Scientist: The target is a CBS domain containing membrane protein from Chloroflexota.

Target sequence: MLARDIMTTPVVTVTADMSIRDLAKILTEKGISGAPVVDDSGRVVGIVSEADVIAKNGFTVADVMQSQVISASEDTPVEVICSLMTNNKINRVPVLSGDRLVGIVTRADIVRAIAKGYIEAGIQADKTIQSA

Starting minibinder sequence: SNLSPRERRYILIFLRVLIENDEETSERFRREYRRARAEGGDGDALKEAIVAFYRREFGDDKADEAEAFIDEED

Folding the sequences together gives this model.
């Protein structure tokens, strides 16, 4: 199971100069907890979440975003993405093809994919997803 | 995830205040919210701060609605 098999596409993105109010509108309207921040070329320059808005001072996405973005490729195994999330204490990983944003994997995407597999295959305990 | 349904309801209220209010009111709320959370986490102190803000800014009916939403059964 690879990132491309479970990733959310198209990706909702925001820009660094966006106001915190407009960010809150997008997160609420799209039913998401965070989004990649892209520049004019569509390249990822950050990632921002509800937790960032709550924890940090500022008026724009740039003021509160995480500039260090941990990403995956389309061919990254889901278990590697789980490890990225756990080791870096993050809940979402942008998926890139080269430098182009092509999707996002969230913790919810992983939970849904595993729940589908467990329902179809019968009952198996999976301790990894609760830890990741 | 790591968030209880109650913690999620706190976040939804936070975002709603930012969306529905002017910058000055939203800044007061953000400051008060962070202070209360720093003192007591996502417990009763945060709830009481949110309800007090709603009562002061929007009146008793809105404060009672906010409290009921926070206390909603999972």
């Amino acid at each position: 199971m690879l990132a491309r098999d479970i990733m959310t596409t198209p990706v909702v993105t925001v820009t660094a100069d966006m106001s915190i109010r407009d960010l809150a509108k997008i997160l609420t309207e799209k039913g998401i907890s965070g989004a990649p921040v892209v520049d004019d070329s569509g390249r990822v320059v950050g990632i921002v979440s509800e937790a960032d808005v709550i924890a940090k001072n500022g008026f724009t996405v740039a003021d509160v975003m995480q500039s260090q973005v941990i990403s995956a490729s389309e061919d990254t195994p889901v278990e590697v993405i789980c490890s990225l999330m756990t080791n870096n204490k993050i809940n979402r990983v942008p998926v890139l093809s080269g430098d182009r944003l092509v999707g996002i994997v969230t913790r919810a995407d992983i939970v849904r994919a595993i729940a589908k597999g467990y329902i179809e295959a019968g009952i198996q305990a999976d301790k990894t997803i609760q830890s990741a | 995830s790591n968030l209880s349904p109650r913690e999620r309801r706190y976040i939804l209220i936070f975002l709603r205040v930012l969306i529905e209010n002017d910058e000055e009111t939203s800044e007061r709320f953000r400051r008060e919210y962070r202070r209360a959370r720093a003192e007591g986490g996502d417990g009763d102190a945060l709830k009481e701060a949110i309800v007090a803000f709603y009562r002061r800014e929007f009146g008793d009916d809105k404060a009672d609605e906010a409290e009921a939403f926070i206390d909603e059964e999972d």

All structures and binding effects here are computed predictions, and none is measured.

How does the binder mutant Phe14Ile compare in affinity with the starting design, our first template?

Colleague: Its predicted affinity falls short of the template's. Phe14, in the binder's first helix, rests against target Val53 and Ile54, while isoleucine reaches only Ile54. Binder Leu18 picks up a contact with target Ile20, but that apparently cannot make up for a ring broad enough to cover two hydrophobic neighbours.

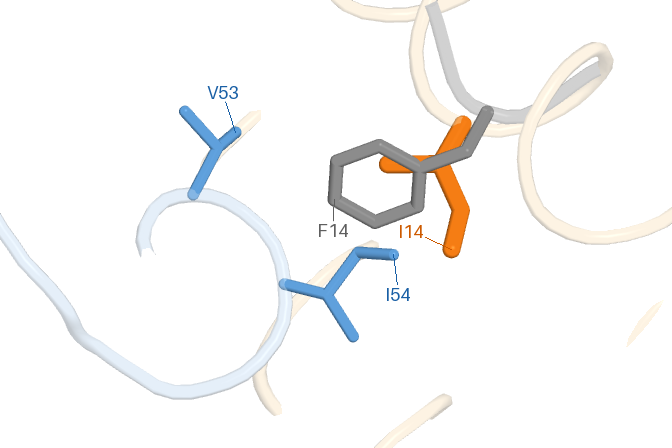
Phe14Ile is shown with the old side chain in gray, the new one in orange, and target Val53 and Ile54 in blue. Dashes in these pictures mark polar contacts in a single prediction; the text counts only contacts that most of the models share.

Scientist: If Arg37Lys is the only difference from the template, does binding stay the same?

Colleague: No, it is predicted to decrease. Arg37, in the binder's second helix, only grazes target Ile54, and lysine makes no lasting contact with the target. The positive charge is preserved, and losing so marginal a contact does little to explain the decline.

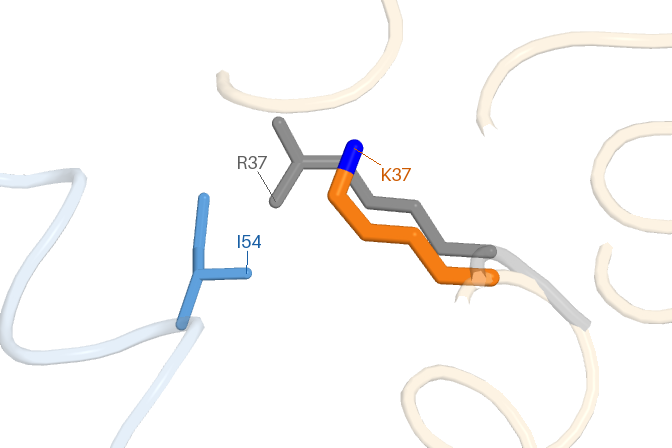
Arg37Lys is shown beside target Ile54.

Scientist: What outcome do you anticipate from Ile19Phe?

Colleague: A large decline in predicted binding. Ile19, in the binder's first helix, nestles against target Ala24, Lys25 and Thr28 and makes a backbone hydrogen bond to target Arg21. With phenylalanine, the binder has no reliable placement on the target. The ring may be too bulky for this spot.

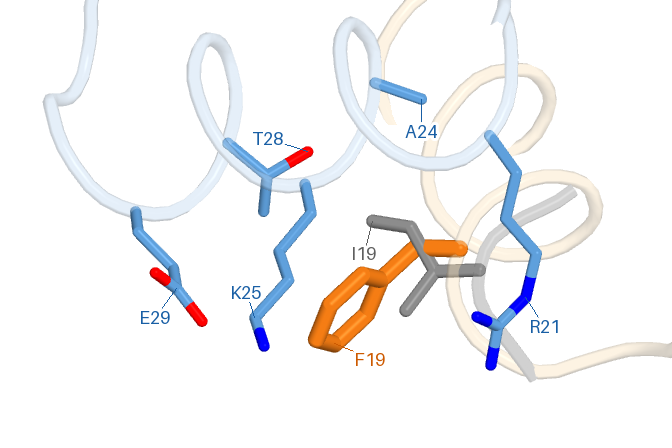
Ile19Phe is shown with target Arg21, Ala24, Lys25, Thr28 and Glu29.

Scientist: Is the Arg34Thr mutant a stronger binder than the template?

Colleague: No, it is predicted to be far weaker. From the binder's second helix, Arg34 hydrogen bonds to the backbone of target Ile54 and Lys56, and to target Asn57. The mutant yields no trustworthy bound structure. Threonine is polar, but probably too short to reach those partners where the target helix gives way to a loop.

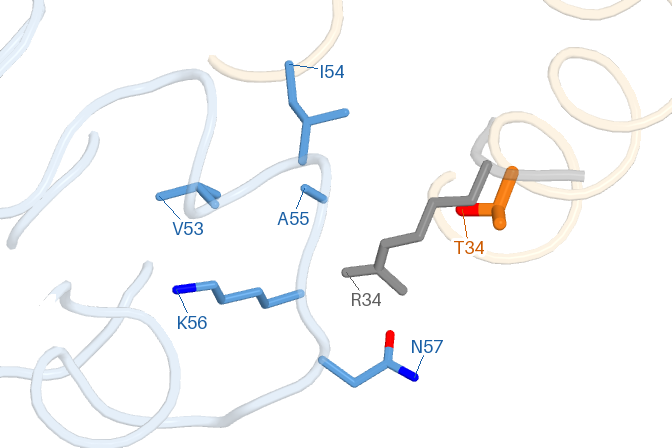
Arg34Thr is shown with the target stretch from Val53 to Asn57.

Scientist: How does binding shift if the binder takes on Ile19Thr?

Colleague: It is expected to weaken sharply. Threonine keeps isoleucine's branched shape, but is smaller and carries a hydroxyl, and the binder no longer settles into a dependable position. My inference is that the patch formed by target Ala24, Lys25 and Thr28 needs more nonpolar surface than threonine offers.

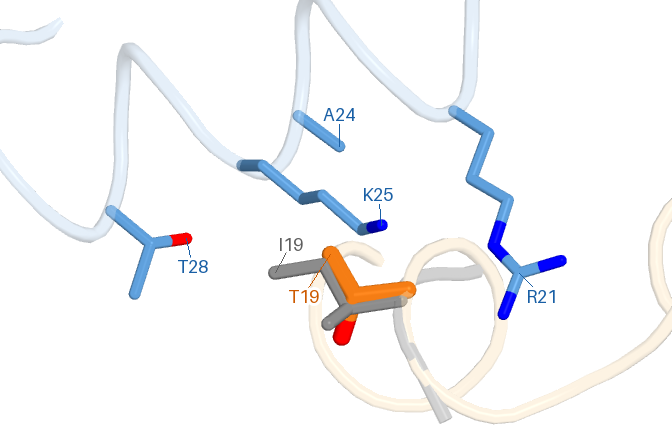
Ile19Thr is shown with target Arg21, Ala24, Lys25 and Thr28.

Scientist: How does Arg34Ala compare with the template in affinity?

Colleague: It falls short in the prediction. Alanine gives up the hydrogen bonds to target Ile54, Lys56 and Asn57 and holds no steady contact in their place. The setback is smaller than with threonine, perhaps because alanine suits a helix better than a residue branched next to the backbone.

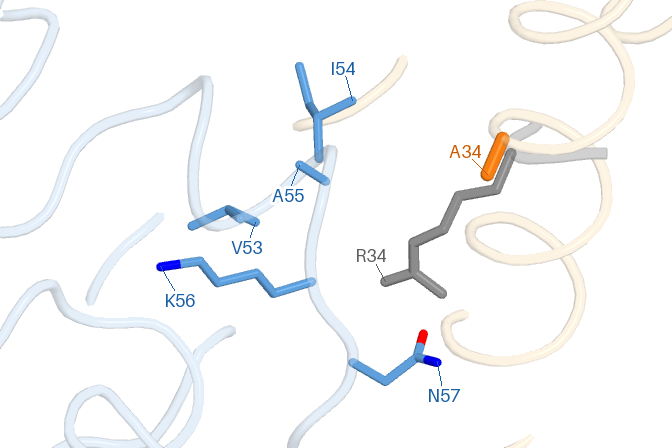
Arg34Ala is shown with target residues Val53 through Asn57.

Scientist: With Tyr54Phe as the binder's only change, does binding remain the same?

Colleague: No, the computed binding decreases. Binder Tyr54 lies in the third helix, and neither it nor phenylalanine keeps in touch with the target, so the contacts do not explain this result. The lost hydroxyl might matter within the binder's own fold.

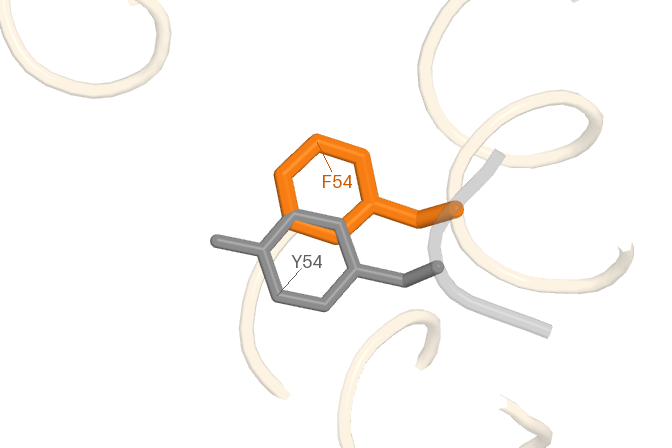
Binder Tyr54Phe is shown with no target residue near enough to draw.

Scientist: What do you expect from Ile11Ala?

Colleague: A steep decline in modelled binding. Ile11, in the binder's first helix, lies against target Glu50 and Ile54. Once it is trimmed to a methyl group, no convincing complex emerges. That suggests its hydrophobic bulk helps seat this helix on the target.

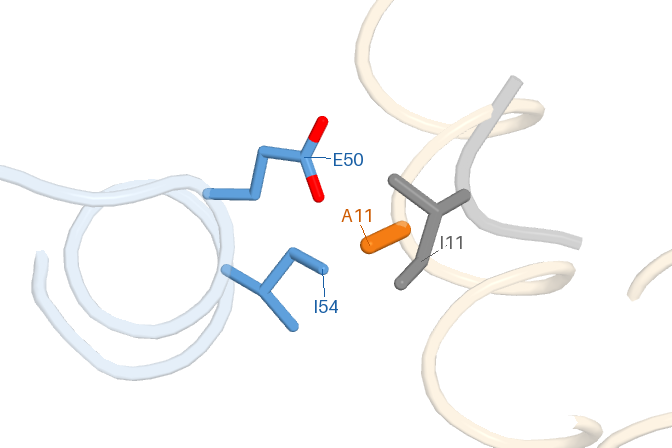
Ile11Ala is shown with target Glu50 and Ile54.

Scientist: Does Phe14Met bind more strongly than the template?

Colleague: No, it is predicted to bind more weakly. Methionine keeps target Ile54 but loses Val53, just as isoleucine does. Elsewhere, binder Leu18 gains target Ile20, and binder Arg34 leans on target Lys56 and Asn57 while losing its hydrogen bond to the Ile54 backbone. Hydrophobic character alone seems insufficient at position 14 without the shape of the phenyl ring.

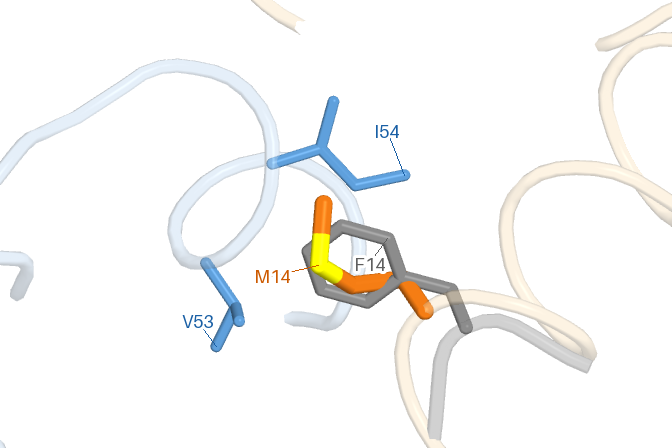
Phe14Met is shown with target Val53 and Ile54.

Scientist: Which way does binding move with Ile19Glu?

Colleague: It is predicted to weaken greatly, and the bound arrangement becomes uncertain. Glutamate might look like a partner for target Arg21 or Lys25, but it also puts a charge where isoleucine covers Ala24 and its neighbours. Stripping water from that charge probably costs more than any attraction repays.

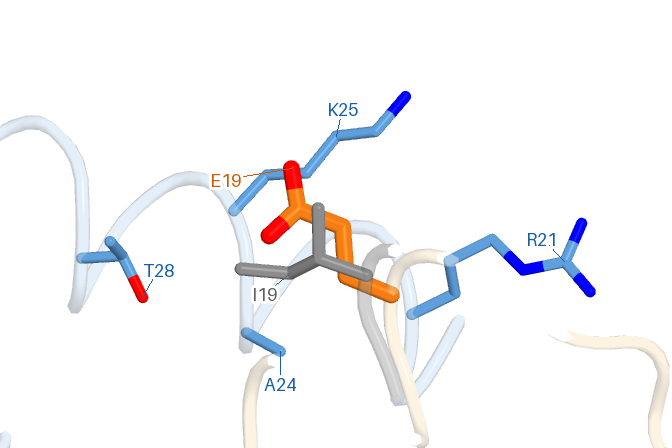
Ile19Glu is shown with target Arg21, Ala24, Lys25 and Thr28.

Scientist: How does the affinity of Glu23Asp compare with the template's?

Colleague: It is predicted to outperform the template. Glu23, in the binder's second helix, rests on target Phe59. Aspartate keeps that contact and adds a salt bridge to target Arg21, plausibly because the shorter side chain positions the same charge better.

The binder's first helix adjusts too. Ile11 gains target Ala51, Leu18 gains target Ile20, and the backbone hydrogen bond to target Arg21 passes from Ile19 to Leu18. This mutant becomes the template.

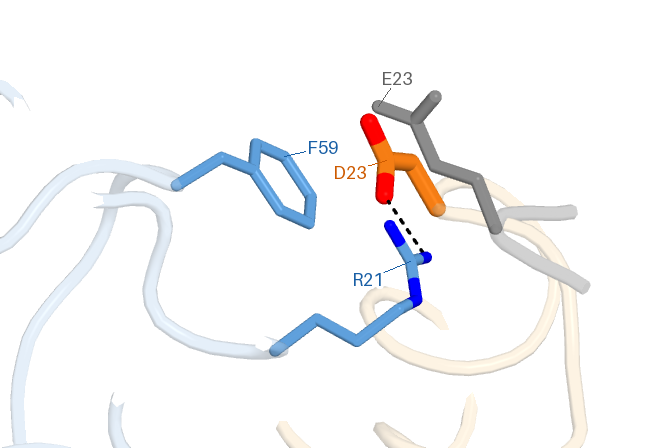
Glu23Asp is shown with target Arg21 and Phe59.

Scientist: If Glu27Ile is the only difference from this new template, is binding unchanged?

Colleague: No, predicted binding drops a long way. Glu27, in the binder's second helix, only brushes target Asn57 and Phe59 in this template. Isoleucine sits more fully against Phe59, but binder Arg30 stops packing against target Asn57. Glutamate may help position Arg30, about a helical turn away, in a way that a hydrophobic residue cannot.

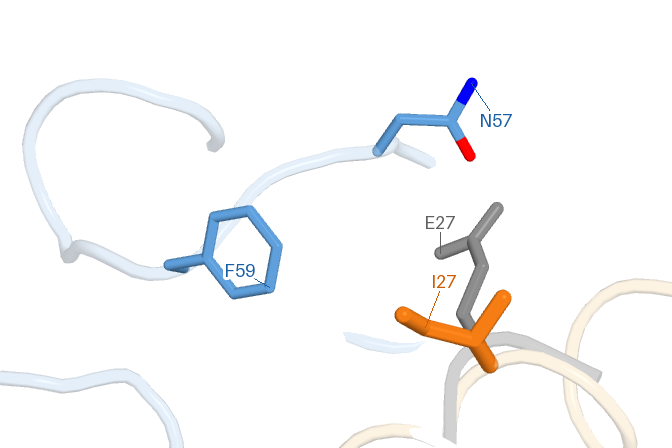
Glu27Ile is shown with target Asn57 and Phe59.

Scientist: What do you anticipate for Phe14Trp?

Colleague: A large predicted decline. Phenylalanine spans target Val53 and Ile54, whereas the tryptophan mutant cannot be placed with any assurance. The larger double ring probably crowds the site. Together with isoleucine and methionine, it suggests a close requirement for both size and shape.

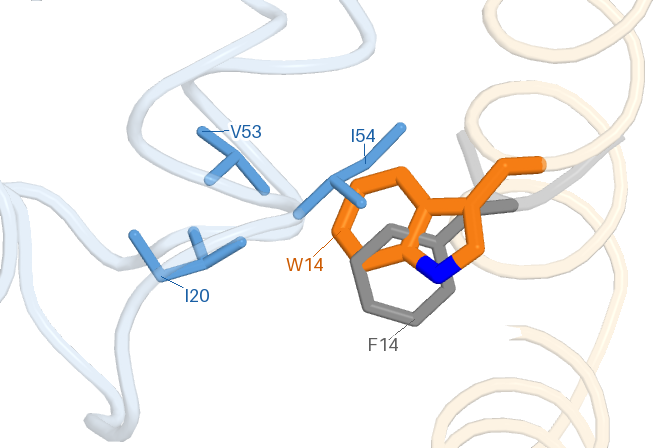
Phe14Trp is shown with target Ile20, Val53 and Ile54.

Scientist: Is Arg34Gln a stronger binder than the template?

Colleague: Yes, it is predicted to be stronger. In the template, binder Arg34 touches target Ala55 and hydrogen bonds to the Lys56 backbone and to Asn57. Glutamine keeps both bonds and adds others to the backbone of target Ile54 and Ala55.

Its amide can both donate and accept hydrogen bonds, and it reaches farther than threonine or alanine, which seems to suit the exposed backbone at this helix end. The template now carries Glu23Asp+Arg34Gln.

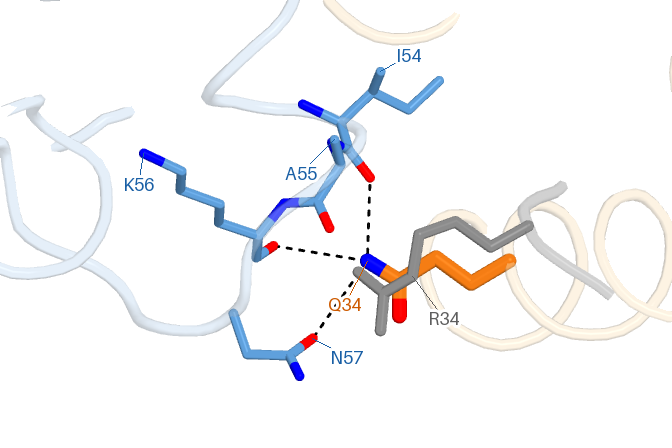
Arg34Gln is shown with target Ile54, Ala55, Lys56 and Asn57.

Scientist: How does binding respond to Leu18Thr?

Colleague: It is expected to weaken severely. Leu18, in the binder's first helix, contacts target Ile20 and Ala24 and makes a backbone hydrogen bond to target Arg21. Threonine keeps the two contacts but loses the bond.

Binder Ile11 also loses target Ala51, binder Leu15 loses target Ala24, and binder Arg30 loses its hydrogen bond to the backbone of target Val53. The smaller, more polar residue may change how the whole helix sits.

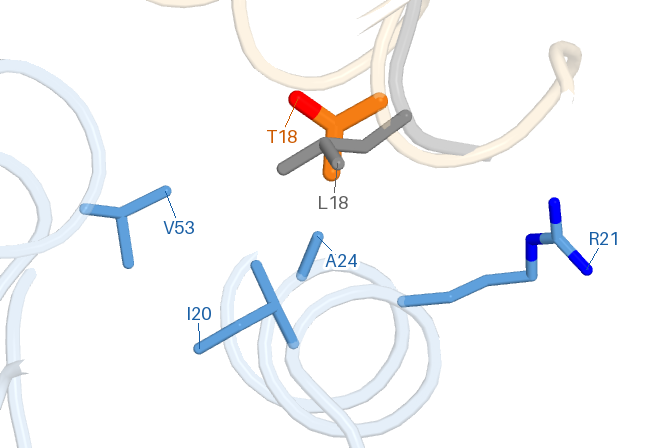
Leu18Thr is shown with target Ile20, Arg21, Ala24 and Val53.

Scientist: Where does Tyr33Val stand against the template in affinity?

Colleague: Far below it, by prediction. Tyr33, in the binder's second helix, lies against target Ile54, and with valine there is no credible binding geometry. Valine probably cannot span the distance the ring covers, and it is not especially favorable in a helix.

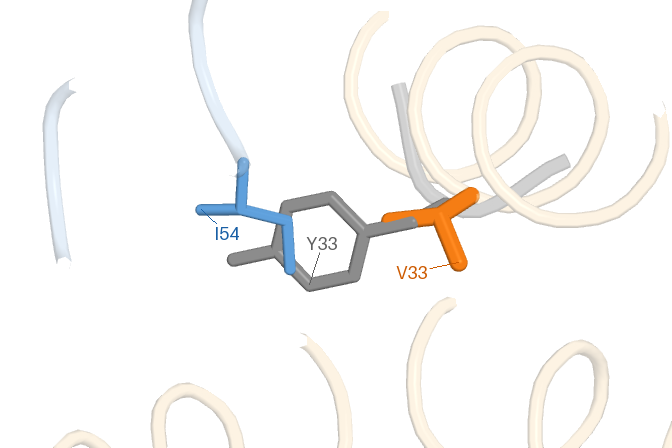
Tyr33Val is shown with target Ile54, with the mutant laid onto the earlier design's pose.

Scientist: Does binding stay the same if Glu27Ala is the only substitution in the template?

Colleague: No, the modelled binding decreases greatly. Binder Glu27 rests on target Phe59 in this template, while alanine has no persistent target contact. Binder Ile11, Leu18 and Arg30 also lose their packing with target Ala51, Ile20 and Ile54, respectively. Since isoleucine touches Phe59 and fares badly too, I infer that glutamate's charge or polarity matters beyond that contact.

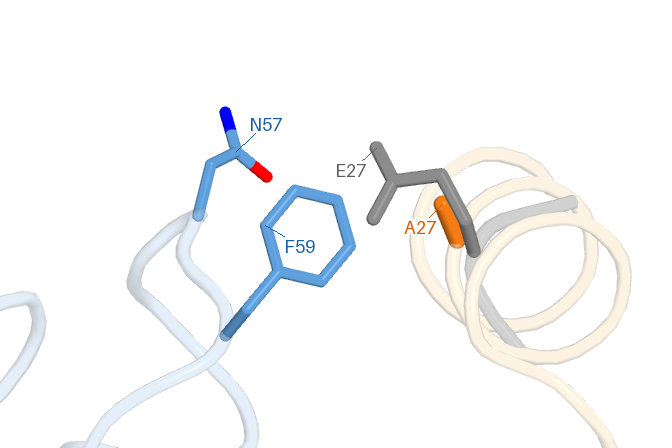
Glu27Ala is shown with target Asn57 and Phe59.

Scientist: What outcome do you expect from Leu15Phe?

Colleague: A decline in predicted binding. Leu15, in the binder's first helix, bridges target Ala24 and Glu50. Phenylalanine keeps both and also reaches target Val53 and Ile54, while binder Ile19 regains its backbone hydrogen bond to target Arg21.

However, binder Ile11 loses target Glu50 and Ala51, and binder Leu18 loses target Ile20. The ring seems to win its contacts at its neighbours' expense.

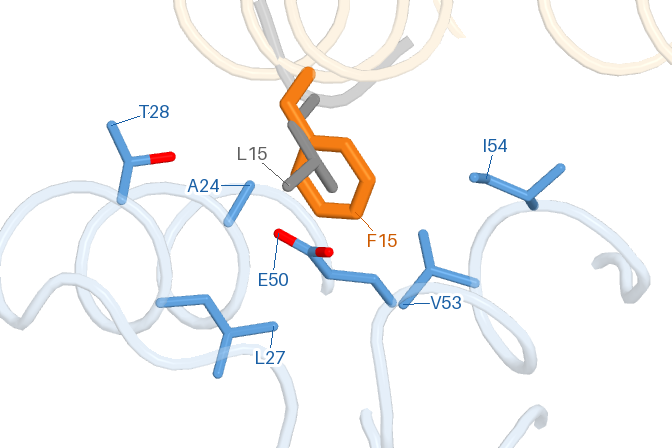
Leu15Phe is shown with target Ala24, Leu27, Thr28, Glu50, Val53 and Ile54.

Scientist: Which design comes out best overall?

Colleague: The one carrying Glu23Asp+Arg34Gln, which is predicted to bind far better than the starting design and has a confidently modelled interface.

Final sequence: SNLSPRERRYILIFLRVLIENDDETSERFRREYQRARAEGGDGDALKEAIVAFYRREFGDDKADEAEAFIDEED

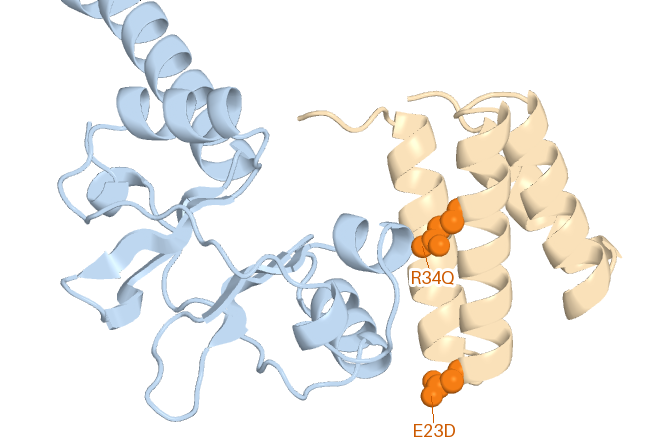
The final complex is shown with the target in pale blue, the binder in pale orange, and the Glu23Asp+Arg34Gln side chains as orange spheres.

Scientist: What does this target want from a binder?

Colleague: The predictions favor a closely fitted hydrophobic face. Binder Ile11, Phe14, Leu15, Leu18 and Ile19 cover the target helices around Ile20, Ala24, Glu50, Val53 and Ile54, and binder Tyr33 adds a ring against Ile54.

Around that face, they favor polar side chains of suitable reach. Binder Asp23 pairs with target Arg21, binder Glu27 sits by target Phe59, and binder Gln34 hydrogen bonds along target Ile54 to Asn57. Binder Arg8 forms a salt bridge with target Glu50, and binder Arg30 bonds to the backbone of target Val53, Lys56 and Gly58, though no substitution tests either arginine.

In the binder, the predictions disfavor bulkier rings at 14, 15 or 19, nonaromatic replacements at 14 or 33, and smaller or polar residues at 11, 18 or 19. They also disfavor nonpolar residues at 27 and short side chains at 34, and prefer keeping Arg37 and Tyr54 despite their little or no target contact. An added contact appears most useful when the neighbouring residues can keep their own packing.